A tryptophan in a loop near the target's N-terminus marks one end of a site that continues across a largely helical surface. The target is an Activator of Hsp90 ATPase homologue 1/2-like C-terminal domain-containing protein from Bacteroidota, and the binder is a helical, 88-residue minibinder. All structures and effects described here are computed predictions, not measurements.

Target sequence: MQPYNWNQFVLRVPVNANTKSIYDAWTTTEGIESWFLRKAVYTSPANRVRSELEPVQPGDKYVWLWHGYDDTFAEKGKIIACNEEDFFQFEFSGGCIVTVNVKSEQGENICELVQDMTPPDEKDKQFFFIECQKGWTFYLTNLKSVLETGYDLRNKNVDIPKVVTA

Starting binder, the first lead: QKEEEKFEILIQDLVDIMQYAHELYKKGNKAAELLFFAAYMYYKPLETYFKESGNEDFLKKLYDVFEKSYSENGFEEYYDKFFKKKSQ

## Round 1: position 20

Y20L replaces a tyrosine in the binder's first helix that lies against target Leu153 and hydrogen-bonds to its backbone. For this edit, predicted binding is much lower. The leucine finds no lasting contact, probably because it has no hydroxyl and too little reach in this pose. The starting design stays.

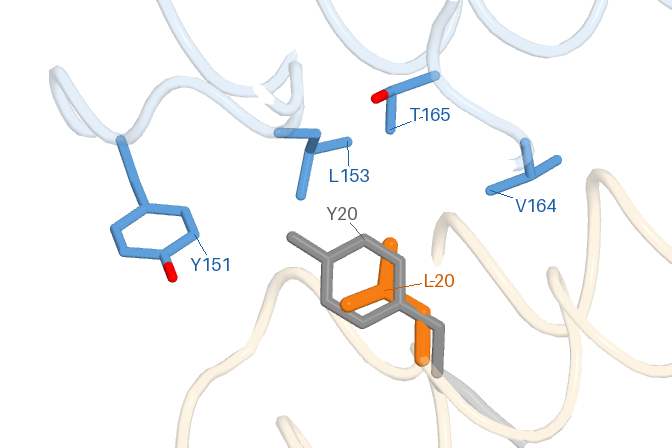
Y20L near target Tyr151, Leu153 and Val164, with the old side chain gray, the new one orange and target residues blue. Throughout, dashed lines are the polar contacts of just the one model drawn; the discussion ignores those that don't recur across predictions.

## Round 2: positions 7, 35 and 38

In F7Y/L35Q/A38R, the outgoing Leu35 rests on target Phe138 and Leu153, Phe7 grazes target Phe127 and Ile130, and Ala38 grazes target Thr137 and Thr141. Consider this trio, which tends to worsen modelled binding sharply. Tyr7 and Gln35 gain hydrogen bonds, and Arg38 reaches target Phe138. Polar groups may suit this hydrophobic patch poorly, but no single edit can be blamed. All are dropped.

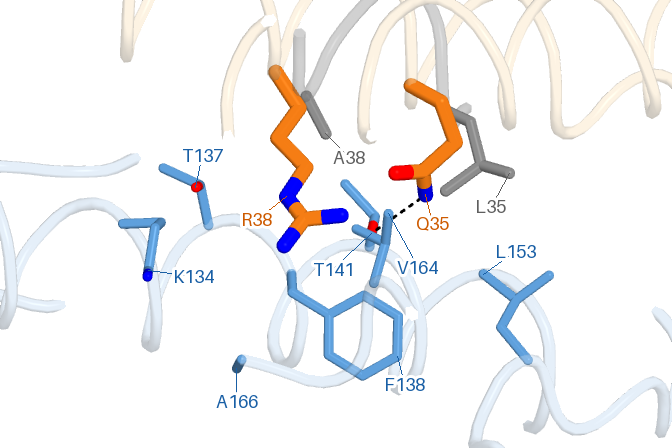
A38R and L35Q beside target Thr137, Phe138, Thr141 and Leu153.

## Round 3: positions 41, 42 and 82

M41E/Y42L/F82M changes two residues in the second helix and one away from the interface. The backbone of Met41 hydrogen-bonds to target Gln133, and Tyr42 leans on target Lys134. With these edits in place, predicted binding is stronger than for the current lead. Both contacts survive, and Glu41 adds one with target Thr137. That may help, though the credit belongs to the set, which becomes the current lead.

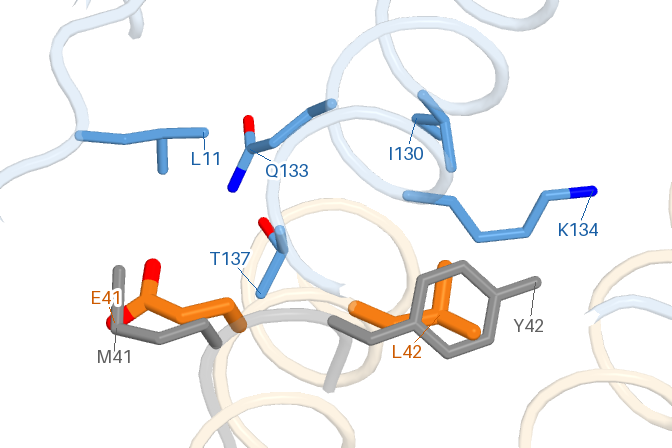
M41E and Y42L with target Gln133, Lys134 and Thr137.

## Round 4: position 35

L35N changes only the second-helix leucine that covers target Phe138 and Leu153. It probably impairs binding severely. The short, polar asparagine holds neither partner, suggesting that this patch needs a hydrocarbon side chain. The lead keeps Leu35.

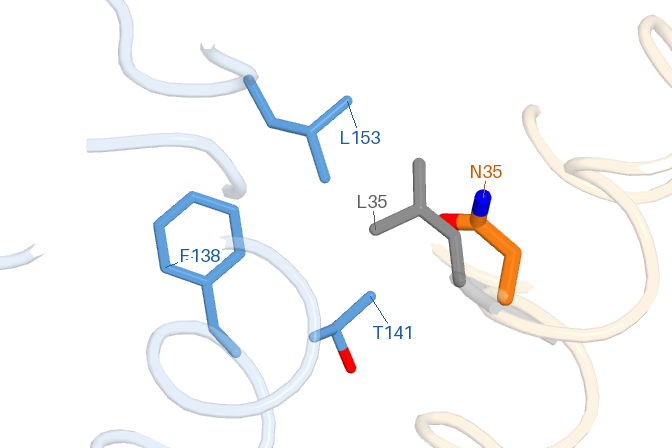
L35N facing target Phe138, Thr141 and Leu153.

## Round 5: position 17

I17D alters a first-helix isoleucine that meets target Val164. For this edit, computed binding is lower. Aspartate only brushes that valine and target Lys134, so it seems to surrender hydrophobic contact without earning a salt bridge. It is discarded.

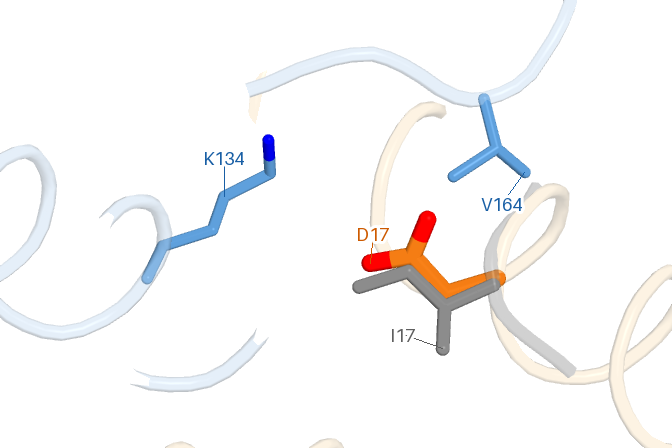
I17D near target Lys134 and Val164.

## Round 6: positions 23, 30 and 45

In E23Q/K30P/P45T, only Pro45 starts with steady partners, target Trp6 and Ile130. Consider this set, which tends to leave predicted binding alone. Thr45 keeps both, adds target Phe129 and hydrogen-bonds to target Gln133, while the other new residues hardly engage. Lost contacts at binder Glu41 and Thr48 may offset the gains. The lead is unchanged.

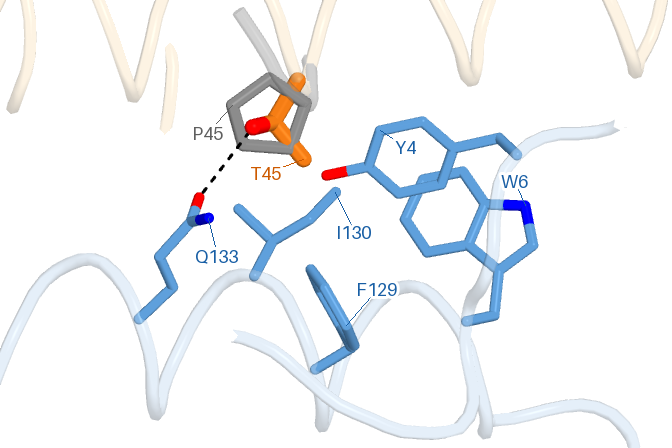
P45T among target Trp6, Phe129, Ile130 and Gln133.

## Round 7: position 13

D13L removes a first-helix aspartate that forms a salt bridge with target Lys134, touches target Val164 and sits near the like charge of target Glu131. With leucine in place, modelled binding is far weaker than for the current lead. Leucine lies against the glutamate and lysine but cannot pair charges. The salt bridge apparently outweighs the nearby repulsion, and Asp13 stays.

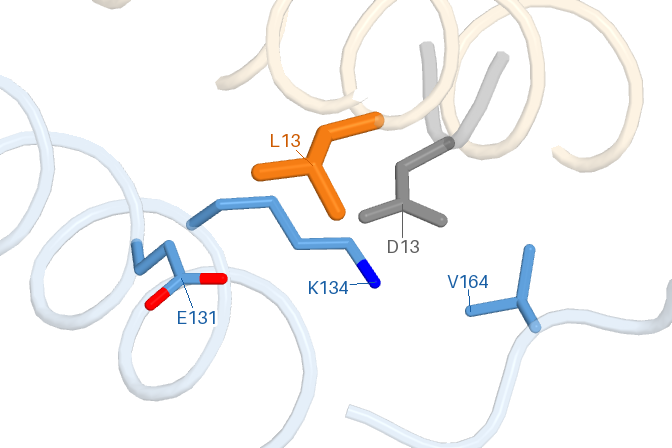
D13L beside target Glu131, Lys134 and Val164.

## Round 8: positions 6, 20 and 29

K6N/Y20F/N29V replaces Lys6, salt-bridged to target Asp124; Tyr20, bonded to the backbone of target Leu153; and Asn29, a loop residue skimming target Tyr151. The combination probably impairs binding. Val29 settles against Tyr151, and Phe20 moves to target Asn155 and Val163, but the salt bridge and hydrogen bond disappear. Either loss could explain the decline, and the set is dropped.

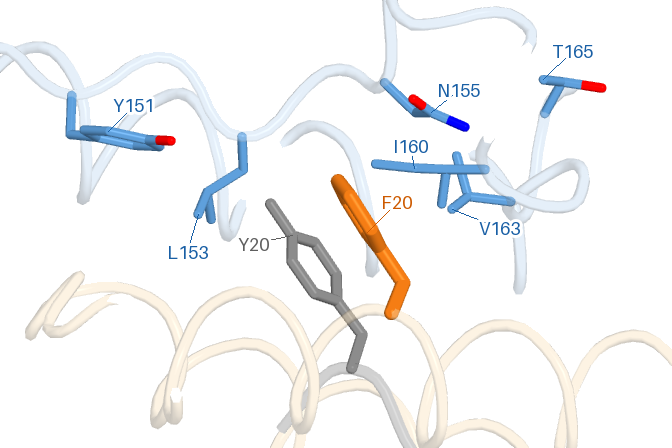
Y20F near target Leu153, Asn155 and Val163.

## Round 9: positions 24, 34 and 52

Before L24F/L34A/E52Q, Leu24 touches target Tyr151, Leu34 spans target Thr141, Lys144 and Ser145, and Glu52 hydrogen-bonds to target Trp6. For these edits, predicted binding is much lower. Phe24 switches to target Leu153, Ala34 loses Ser145, and Gln52 keeps the hydrogen bond with less packing. Thinner coverage of the target helix is one possible cause among several. None is kept.

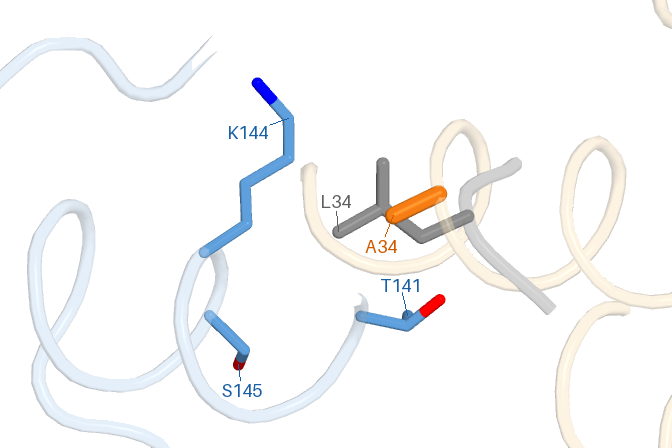
L34A against target Thr141, Lys144 and Ser145.

## Round 10: position 52

E52L tests on its own the second-helix glutamate that rests against target Trp6 and hydrogen-bonds to it. Consider this edit, which tends to worsen computed binding greatly. Leucine cannot accept a hydrogen bond and scarcely reaches target Tyr4 or Trp6. This aromatic corner seems to want a long, polar partner, so Glu52 stays.

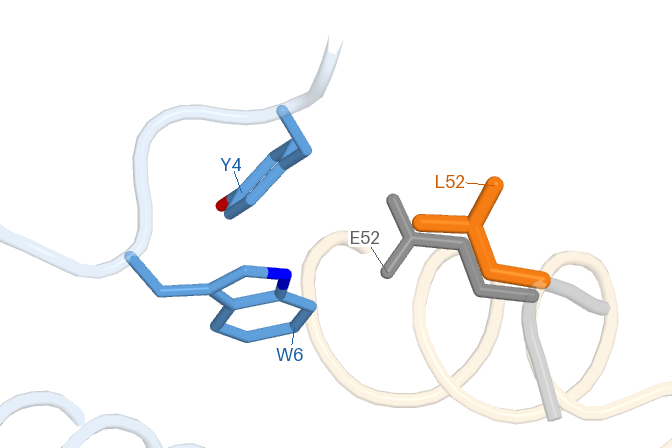
E52L beside target Tyr4 and Trp6.

## Round 11: positions 7, 13 and 52

F7A/D13T/E52D alters the binder's contacts with target Phe127, Lys134 and Trp6, respectively. With these in place, predicted binding is far weaker than for the current lead. The pose shifts, Ala7 loses contact, Thr13 makes no salt bridge, and Asp52 falls short of the tryptophan. The last two losses echo the single edits at those positions, though their shares are unknown. The set is dropped.

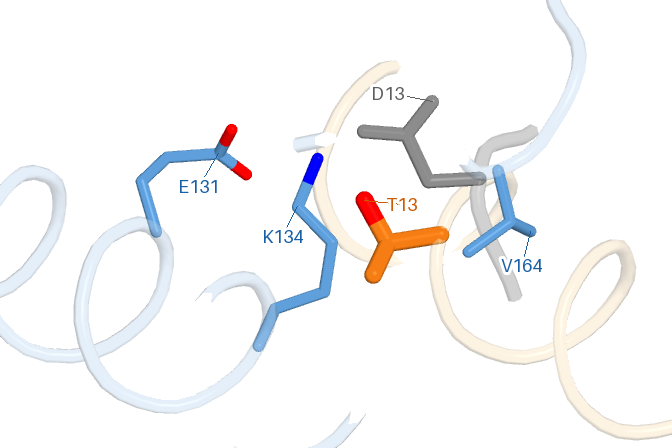
D13T near target Glu131, Lys134 and Val164.

## Round 12: positions 10, 13 and 45

L10P/D13E/P45N changes Leu10, which lies across target Phe127, Ile130 and Lys134, along with the salt-bridging Asp13 and Pro45, which meets target Trp6 and Ile130. This probably impairs binding severely. Glu13 preserves the bridge, and Asn45 trades Trp6 for hydrogen bonds to target Tyr4 and Gln133. Pro10 retains only Phe127 and may distort the first helix, making it a suspect without proof. The lead stands.

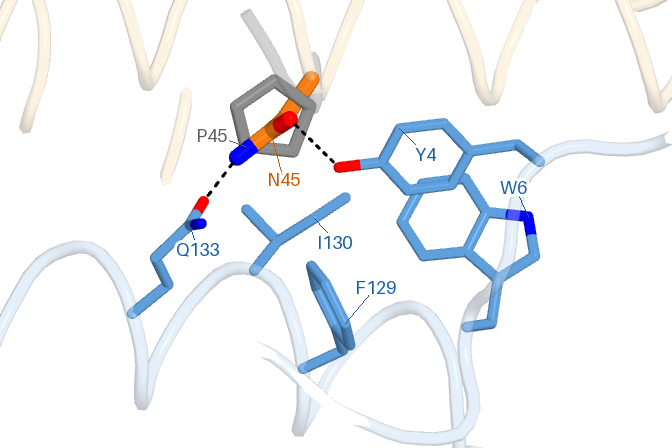
P45N among target Tyr4, Trp6, Ile130 and Gln133.

## Round 13: position 20

Y20A trims away the tyrosine ring that contacts target Leu153 and Thr165. For this edit, modelled binding is much lower. Alanine reaches nothing, and binder Leu35 also loses Leu153. Removing the ring and its hydrogen bond with nothing to compensate likely loosens this end of the interface. The edit is discarded.

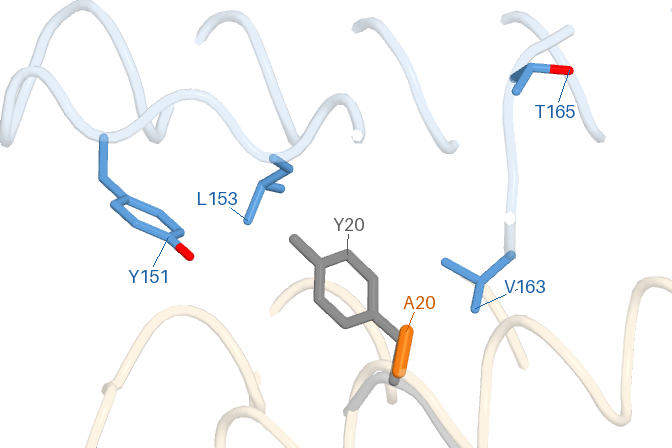
Y20A near target Tyr151, Leu153 and Thr165.

## Round 14: position 17

I17L swaps the isoleucine next to target Val164 for its isomer. Consider this edit, which tends to improve predicted binding. Leucine keeps the valine contact, and binder Phe37 now meets target Thr137. The contacts explain little, though leucine generally suits a helix better than its beta-branched isomer. This design becomes the current lead.

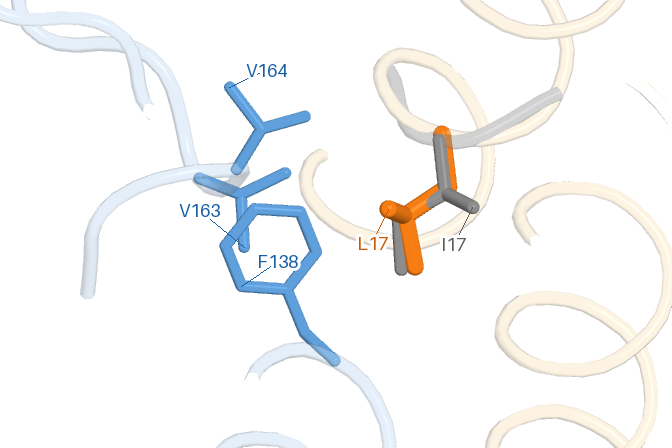
I17L beside target Phe138, Val163 and Val164.

## Round 15: positions 20, 27 and 30

Y20L/K27M/K30P replaces the tyrosine bonded to target Leu153 and two lysines without steady partners. With these in place, predicted binding is stronger than for the current lead. The pose shifts: Leu20 reaches target Phe138, Met27 meets target Tyr151, Pro30 rests on target Glu148 and Thr149, and binder Leu24 picks up Leu153. Y20L alone was costly in round 1, so the wider hydrophobic contact in the new pose plausibly compensates for the lost hydrogen bond. All three edits pass into the lead.

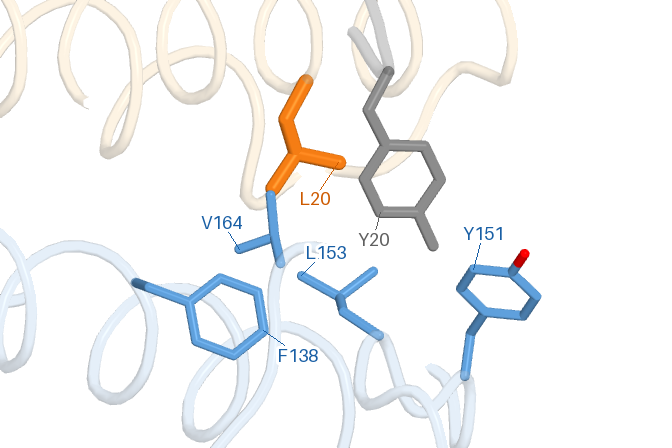
Y20L among target Phe138, Tyr151, Leu153 and Val164.

## Round 16: position 45

P45T changes the second-helix proline nestled against target Tyr4, Trp6 and Ile130. It probably makes no difference to binding. Threonine keeps all three partners and hydrogen-bonds to Tyr4, but binder Ala31 and Leu42 lose contacts, perhaps cancelling the gain. Pro45 stays.

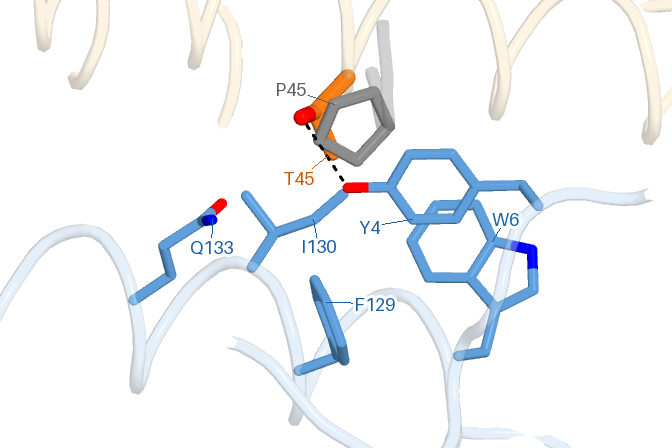
P45T with target Tyr4, Trp6 and Ile130.

## The design and its target

The best design is the lead from round 15, carrying I17L/Y20L/K27M/K30P/M41E/Y42L/F82M. Its interface is confidently modelled, and its predicted binding is far better than the starting design's.

Final sequence: QKEEEKFEILIQDLVDLMQLAHELYKMGNPAAELLFFAAYELYKPLETYFKESGNEDFLKKLYDVFEKSYSENGFEEYYDKMFKKKSQ

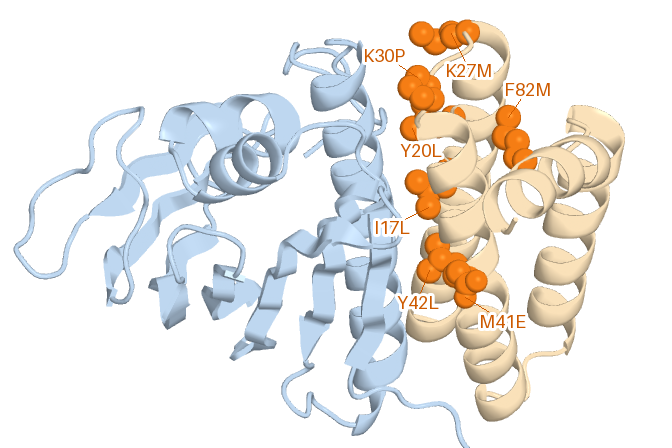
The final complex, with the target pale blue, the binder pale orange and side chains that differ from the start as orange spheres.

The predictions favor a broad hydrophobic face with a few well-placed polar groups. Binder Leu10 and Tyr49 cover target Phe127 and Ile130, while Leu34 and Leu35 lie along the target helix around Thr141. Leucine is preferred at binder position 17. Position 20 favors tyrosine in the original pose, and leucine succeeds there only alongside Met27 and Pro30, in a shifted pose that engages target Phe138, Tyr151 and Thr149.

Among polar residues, the models favor an acid at binder position 13 for target Lys134 and glutamate at 52, whose hydrogen bond ends up with target Gln126. Binder Lys6 pairs with target Asp124, though it is never tested alone. Position 45 accepts proline or threonine beside target Trp6.

The predictions argue against small polar side chains at binder positions 17 and 35, leucine at 13 or 52, and shrinking Tyr20 without new contacts nearby.